Biochemist: The target is the uncharacterized protein aq_1176 from Aquifex aeolicus: MATKAIPKEQWEKYFDNLSKNLPAVEVQLEVVDKEIGDQVEVEYSPLLGLSYDPKDDVFEIQFRETHDHLIYHPKEIYVEEEDGKITTIEVVDKEGTRYILRIKPAIPLPE

The starting binder is a nanobody, numbered sequentially along its chain: ELQLVESGGGLVQAGGSLTVSCAASGFPISGLYAGWSRQAPGKERELVAMIKIDGSIKYADTVEGRFTISRDNAKNTLYLQMNSLKPEDTAMYYCVALPFLTRGRSVPVRFYWGQGTQVTVSG

Here is the predicted structure of the unmutated complex.
């Protein structure tokens, strides 16, 4: 349906609100580098939350059973929407590495 | 923090064999998507081989059938066995890794690179 860029000044609130109402979902992480290529994590993992910490300039992917994945110095964040729900979140860091979060099932937009 | 140190490079005759090693420290190699990239002088870096956490392997077309990637979890070390070497295999060989699926700690998700080991194929 539509891909939207989220303005950086809105990241903290956007992901806090998204995580506040987060249903039971799983996320598959894909990492794309222009040199190394495309690497897809094999399994979907239960998602606990997503957050952006402006003080440390880090995007966090919080998993229910294990640990956080930390993406430092994100430059751009895009969300892909289908039927008013989020299916994919893409984070691009300042080095150009793309982190693609595929979410199953799709989740509601933040308030 | 994850550190990667390559060794085993050197001078070898065309048609010969050489194994390069990458010692990982600060993170278990069993939790890494890891492999080898190479760069010849004046050229762009080229992915050579990658081994995923589940053991599946990808090779560049230019080395498939001649090179074998493997890992030894007990030694925390990644290997590249290079056979039937050609002068065009001459390059600096870099170990590269992406940490995935770590338990018990927050982890930066980015590619880590070693400083490289030189392989020179004469003839």
């Amino acid at each position: 349906m539509a891909t939207k860029a989220i303005p950086k000044e809105q990241w903290e609130k956007y992901f806090d609100n998204l995580s506040k109402n987060l249903p039971a979902v799983e996320v598959q992480l894909e990492v794309v580098d222009k040199e190394i290529g495309d690497q897809v994590e094999v399994e979907y993992s239960p998602l606990l939350g997503l957050s952006y910490d402006p003080k440390d300039d880090v995007f966090e992917i919080q998993f229910r059973e294990t640990h956080d994945h930390l993406i430092y110095h994100p430059k751009e964040i895009y969300v892909e929407e289908e039927d008013g729900k989020i299916t994919t979140i893409e984070v691009v860091d300042k080095e150009g590495t793309r982190y693609i979060l595929r979410i199953k099932p799709a989740i509601p937009l933040p308030e | 923090e994850l550190q990667l140190v390559e060794s085993g490079g050197g001078l070898v005759q065309a048609g010969g064999s050489l194994t390069v090693s990458c010692a990982a420290s600060g993170f278990p190699i069993s939790g890494l998507y890891a492999g080898w990239s190479r760069q010849a002088p004046g050229k762009e870096r080229e992915l050579v081989a990658m081994i995923k956490i589940d053991g599946s392997i990808k090779y560049a077309d230019t080395v498939e059938g001649r090179f074998t990637i493997s890992r030894d979890n007990a030694k925390n070390t990644l290997y590249l066995q290079m056979n039937s070497l050609k002068p065009e295999d001459t390059a600096m060989y870099y170990c590269v890794a992406l940490p995935f699926l770590t338990r018990g700690r927050s982890v930066p998700v980015r590619f880590y690179w070693g400083q490289g080991t030189q392989v020179t194929v004469s003839g």

Structural biologist: Every structure and change in binding here is a prediction, not a measurement.

Biochemist: In the binder's CDR1, Tyr33 grazes the target's Gln39. Could Tyr33→Phe boost binding?

Structural biologist: No, predicted binding weakens, so the starting design remains the current lead. Only a hydroxyl is removed, but there is no reliable pose to show why that matters.

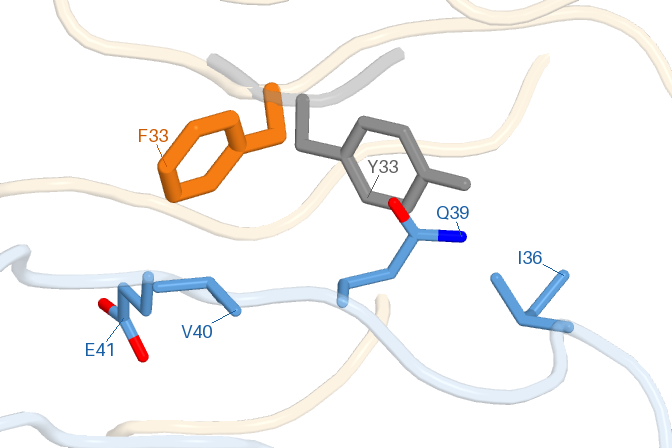
Tyr33→Phe near target Gln39 and Val40, with the old side chain gray, the new one orange and target residues blue. Here and below, any dashes link polar atoms that lie close in one sampled model; a bond that most other predictions lack is treated as absent in the text.

Biochemist: Leu98, in CDR3, rests against target Val31. What does Leu98→Phe do to affinity?

Structural biologist: It lowers the predicted affinity. The ring may be too bulky here, though its placement is uncertain.

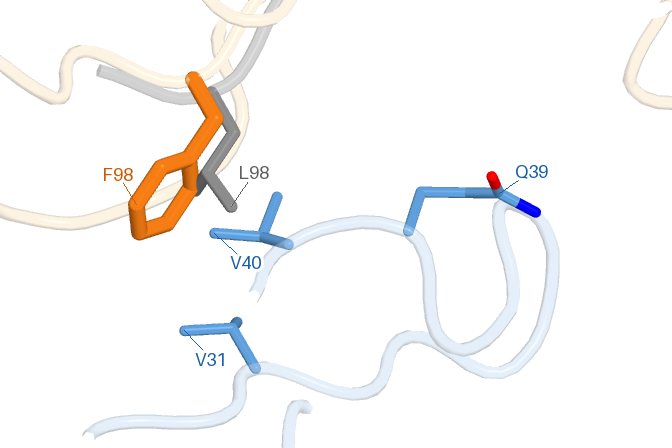
Leu98→Phe beside target Val31, Gln39 and Val40.

Biochemist: Judge Thr102→Leu, where CDR3 brushes target Thr66 and His67. Does binding drop?

Structural biologist: No, it is predicted to hold steady. The leucine's contacts are unclear, and the current lead keeps threonine.

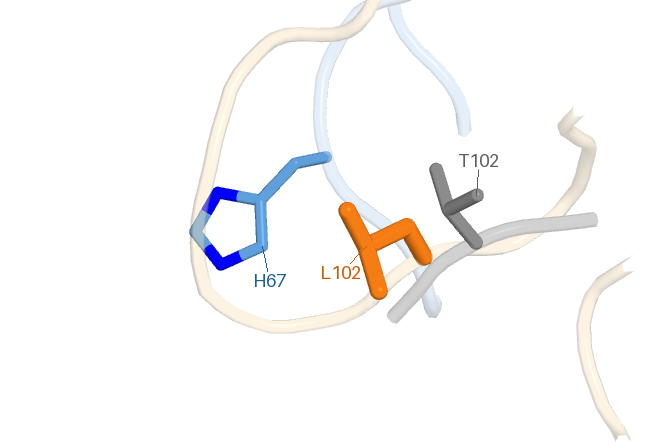
Thr102→Leu beside target His67.

Biochemist: In CDR3, Phe100 meets target Leu29 and Val31, while Leu101 skims His67 and His69. Binder Val107 pairs its backbone with target Asp68 and Leu70, and binder Val109 contacts His69, Leu70 and Tyr99. Could Phe100→Arg/Leu101→Tyr/Val107→His/Val109→Leu strengthen binding?

Structural biologist: No, modelled binding stays level, and none is kept. Arg100 and Leu109 reach target Val42, and Tyr101 engages target His67, but His107 lacks the backbone bond to Asp68. Gains and losses may cancel.

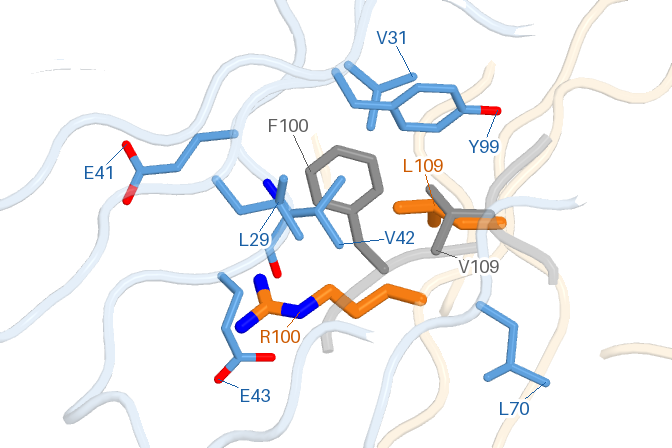
Val109→Leu and Phe100→Arg among target Leu29, Val31, Val42 and Tyr99.

Biochemist: Val96 in CDR3 touches target Ile36. How does Val96→Trp affect affinity?

Structural biologist: Computed affinity falls. No dependable structure emerges, but such a large ring may be hard to fit into the existing arrangement.

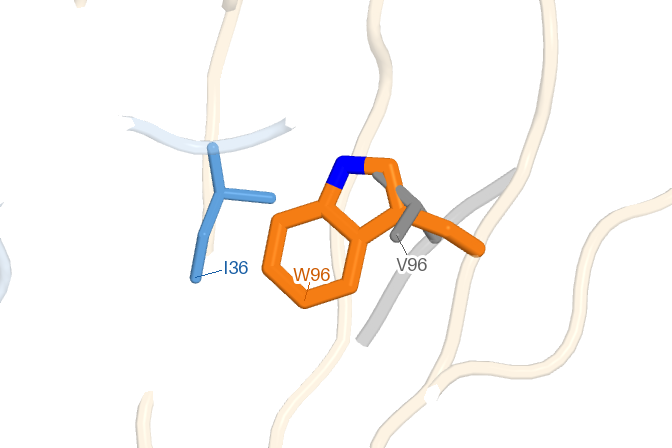
Val96→Trp beside target Ile36.

Biochemist: Met50 in CDR2 also touches target Ile36. In CDR3, Phe100 covers target Leu29 and Val31, Arg105 grazes His67 and Asp68, and Arg110 grazes Tyr99. Does binding drop with Met50→Val/Phe100→Arg/Arg105→Ile/Arg110→Glu?

Structural biologist: Yes, it is predicted to drop. Losing hydrophobic contact at binder positions 50 and 100 could contribute, but the pose is uncertain and no single mutation can be blamed.

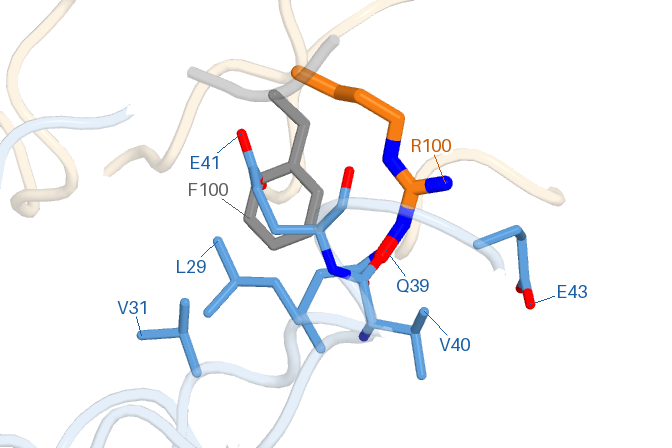
Phe100→Arg near target Leu29, Val31 and Glu41.

Biochemist: Binder Thr102 sits lightly against target Thr66 and His67. Could Thr102→Val improve binding?

Structural biologist: No, expected binding is about the same, so threonine stays. Valine leans on target His67, and CDR1 and CDR2 gain contacts, perhaps offset by binder Val107 losing its backbone bonds to target Asp68 and Leu70.

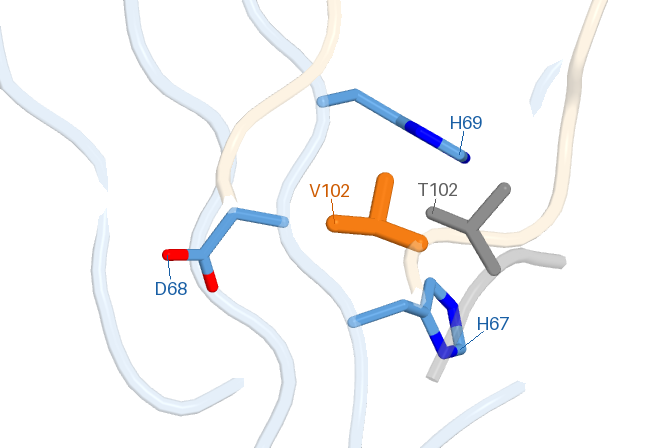
Thr102→Val beside target His67, Asp68 and His69.

Biochemist: Binder Leu98 and Phe111 share target Val31, and Phe111 also meets Asp33 and Ile36. Binder Thr102 and Arg105 skim the target's His67 loop. What does Leu98→Ile/Thr102→Asn/Arg105→Gln/Phe111→Ser do to affinity?

Structural biologist: It lowers it in the prediction, leaving no trustworthy pose. Removing the Phe111 ring is a plausible cause, though inseparable from the other mutations.

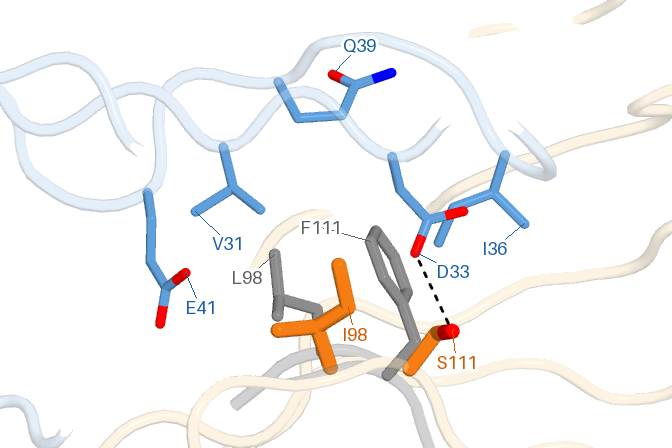
Phe111→Ser and Leu98→Ile near target Val31, Asp33 and Ile36.

Biochemist: Judge Val96→Trp/Ser106→Gln/Pro108→Trp/Phe111→Trp. The old residues meet target Ile36, Leu70, Tyr72 and the patch around Val31, respectively. Does binding drop?

Structural biologist: No, computed binding holds steady, and the current lead is still the starting design. The binder shifts: Trp96 meets target Glu35 and Ile36, Trp111 hydrogen-bonds to target Thr97, and Gln106 and Trp108 keep the old partners. That shift may accommodate Trp96, which is unfavorable alone.

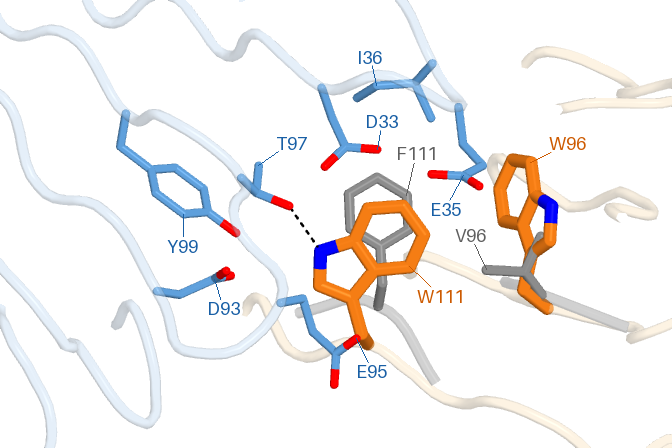
Phe111→Trp and Val96→Trp near target Glu35, Ile36 and Thr97, with the old binder laid onto the new pose.

Biochemist: Asp54 in CDR2 has no consistent target contact. Could Asp54→Trp boost binding?

Structural biologist: No, it is expected to reduce binding. The variant cannot be placed reliably, and contacts don't explain the loss.

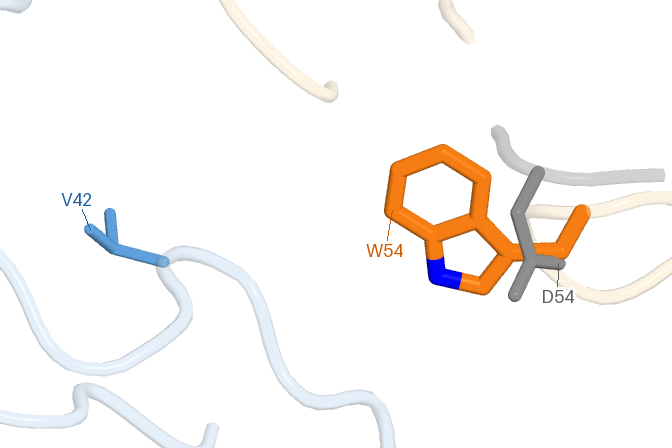
Asp54→Trp near target Val42.

Biochemist: Pro108 in CDR3 lies against target Tyr72. What does Pro108→Asp do to affinity?

Structural biologist: Predicted affinity declines, with no clear pose. Proline's rigidity may help shape this version of the loop.

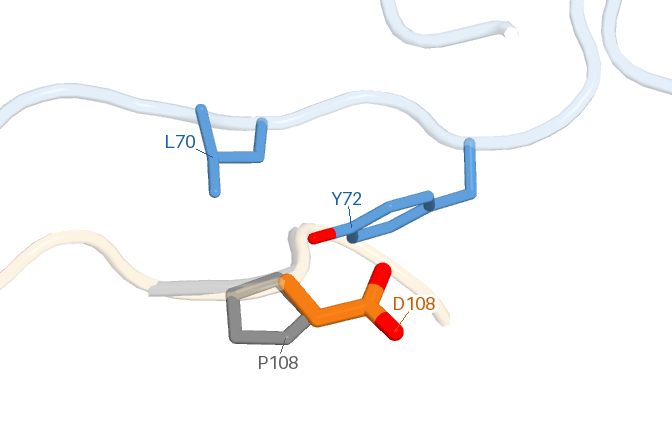
Pro108→Asp beside target Leu70 and Tyr72.

Biochemist: Take Tyr33→Phe/Phe100→Trp/Leu101→Gly/Val109→Leu. Tyr33 brushes target Gln39, Phe100 meets Leu29 and Val31, Leu101 skims His67 and His69, and Val109 contacts His69, Leu70 and Tyr99. Does binding drop?

Structural biologist: No, predicted binding climbs sharply, and this variant becomes the current lead. Phe33 settles on target Val40 and Val42, while Trp100 nestles among target Leu29, Val42, Phe63 and His69. Gly101's backbone hydrogen-bonds to that histidine, and Leu109 adds target Ile71 to the valine's contacts. Fuller hydrophobic packing probably helps, but the credit belongs to the combination, since Tyr33→Phe alone is unfavorable.

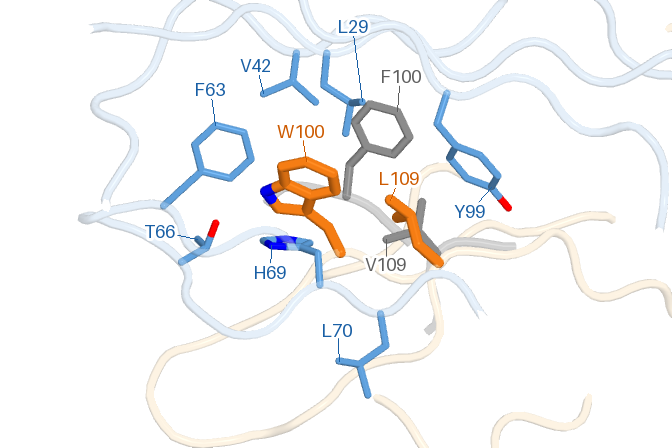
Val109→Leu and Phe100→Trp among target Leu29, Val42, Phe63, His69 and Tyr99.

Biochemist: In that lead's CDR3, Arg103 grazes target Glu65 and His67, and Arg110 grazes Tyr99. Could Arg103→Pro/Arg110→Lys strengthen binding?

Structural biologist: Yes, modelled binding improves, and both are kept. Neither new residue touches the target much, but binder Ser106 gains a hydrogen bond to target His67 and contact with Asp68. Proline may steady the loop, although the mutations aren't tested separately.

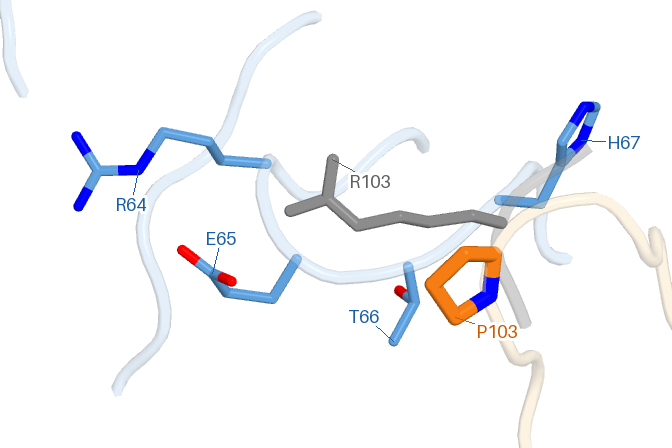
Arg103→Pro beside target Glu65, Thr66 and His67.

Biochemist: Binder Pro108 still rests on target Tyr72. What does Pro108→Asp do to affinity in this background?

Structural biologist: It raises the predicted affinity and joins the current lead. Asp108 keeps the Tyr72 contact, and binder Leu98 gains target Val40. The same mutation sets the starting design back, so the remodelled loop may no longer need proline here. The local contacts don't explain the reversal.

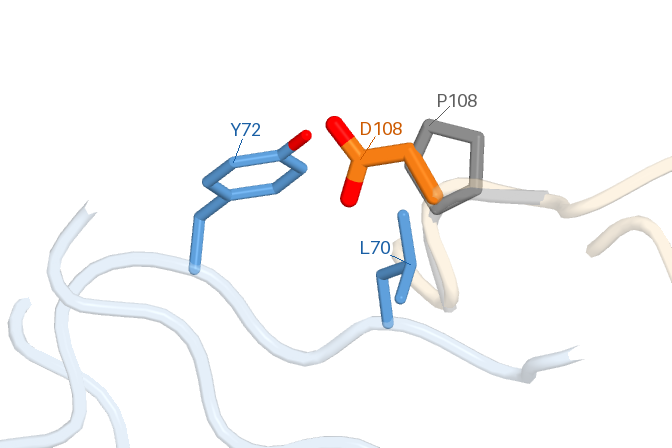
Pro108→Asp with target Leu70 and Tyr72.

Biochemist: Judge Phe111→Trp, where the old ring contacts target Val31, Asp33, Ile36 and Val40. Does binding drop?

Structural biologist: No, computed binding rises, and the mutation is carried forward. Trp111 trades target Val31 for Gln39 and retains the rest. Its broader ring may cover that target loop better.

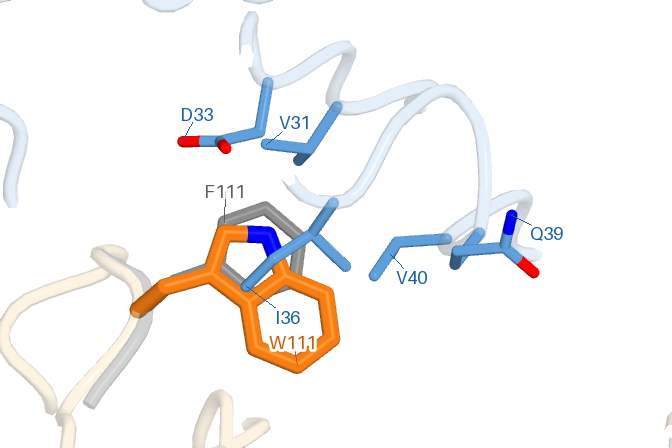
Phe111→Trp among target Asp33, Ile36, Gln39 and Val40.

Biochemist: Binder Phe33 sits on target Val40 and Val42. Could Phe33→Asn boost binding?

Structural biologist: No, predicted binding falls steeply, so phenylalanine stays. Asn33 only brushes target Gln39, and binder Leu98 and Trp100 lose target Val40 and Val42, respectively. A small polar side chain probably breaks up the hydrophobic cluster, and a new salt bridge from binder Lys52 to target Glu41 apparently cannot compensate.

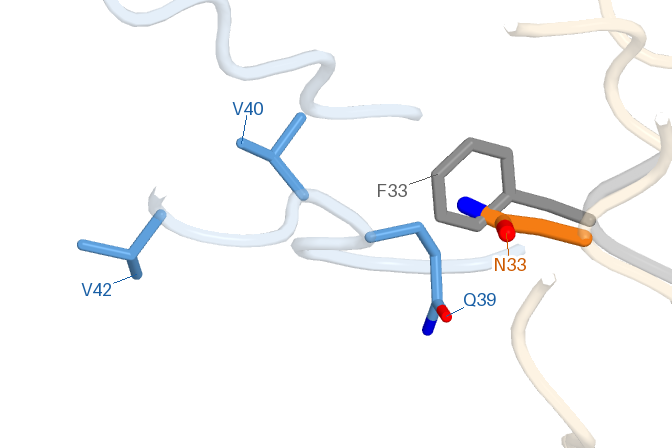
Phe33→Asn near target Gln39, Val40 and Val42.

Biochemist: Which design comes out best overall?

Structural biologist: The one carrying Tyr33→Phe/Phe100→Trp/Leu101→Gly/Arg103→Pro/Pro108→Asp/Val109→Leu/Arg110→Lys/Phe111→Trp. It is predicted to bind far better than the start, with a confidently modelled interface.

Its sequence is: ELQLVESGGGLVQAGGSLTVSCAASGFPISGLFAGWSRQAPGKERELVAMIKIDGSIKYADTVEGRFTISRDNAKNTLYLQMNSLKPEDTAMYYCVALPWGTPGRSVDLKWYWGQGTQVTVSG

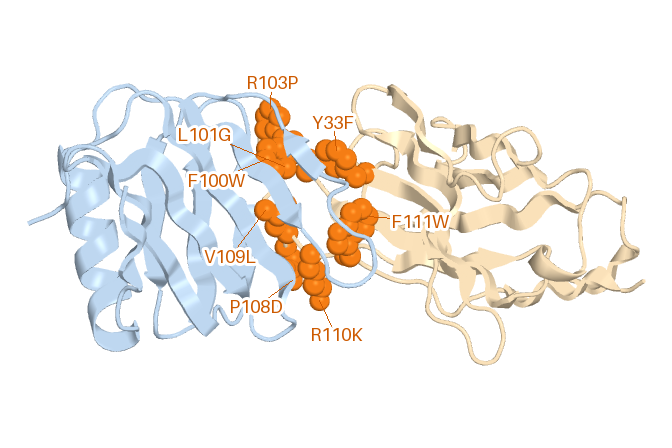
The whole final complex, with the target pale blue, the binder pale orange and side chains that differ from the start as orange spheres.

Biochemist: So what does this target want from a binder?

Structural biologist: The predictions favor hydrophobic side chains against its strands: Phe33 on target Val40 and Val42, Leu98 on Val31 and Val40, Trp100 among Leu29, Val42, Phe63 and His69, and Leu109 against Ile71 and Tyr99. Binder Trp111, Val96, Leu47 and Trp113 gather around the target's loop residue Ile36.

They also favor keeping the backbone hydrogen bonds from binder Thr102, Val107 and Leu109 to target His67, Asp68 and Leu70, along with the salt bridge from binder Arg45 to target Glu35. Glycine at 101 and proline at 103 may help CDR3 adopt that shape.

They argue against a small polar residue at binder position 33, and against adding large rings singly at 54, 96 or 98, while a more hydrophobic 102 offers no clear gain. Context matters too: binder Phe33 and Asp108 are each unfavorable alone in the starting design, yet both belong to the best predicted combination.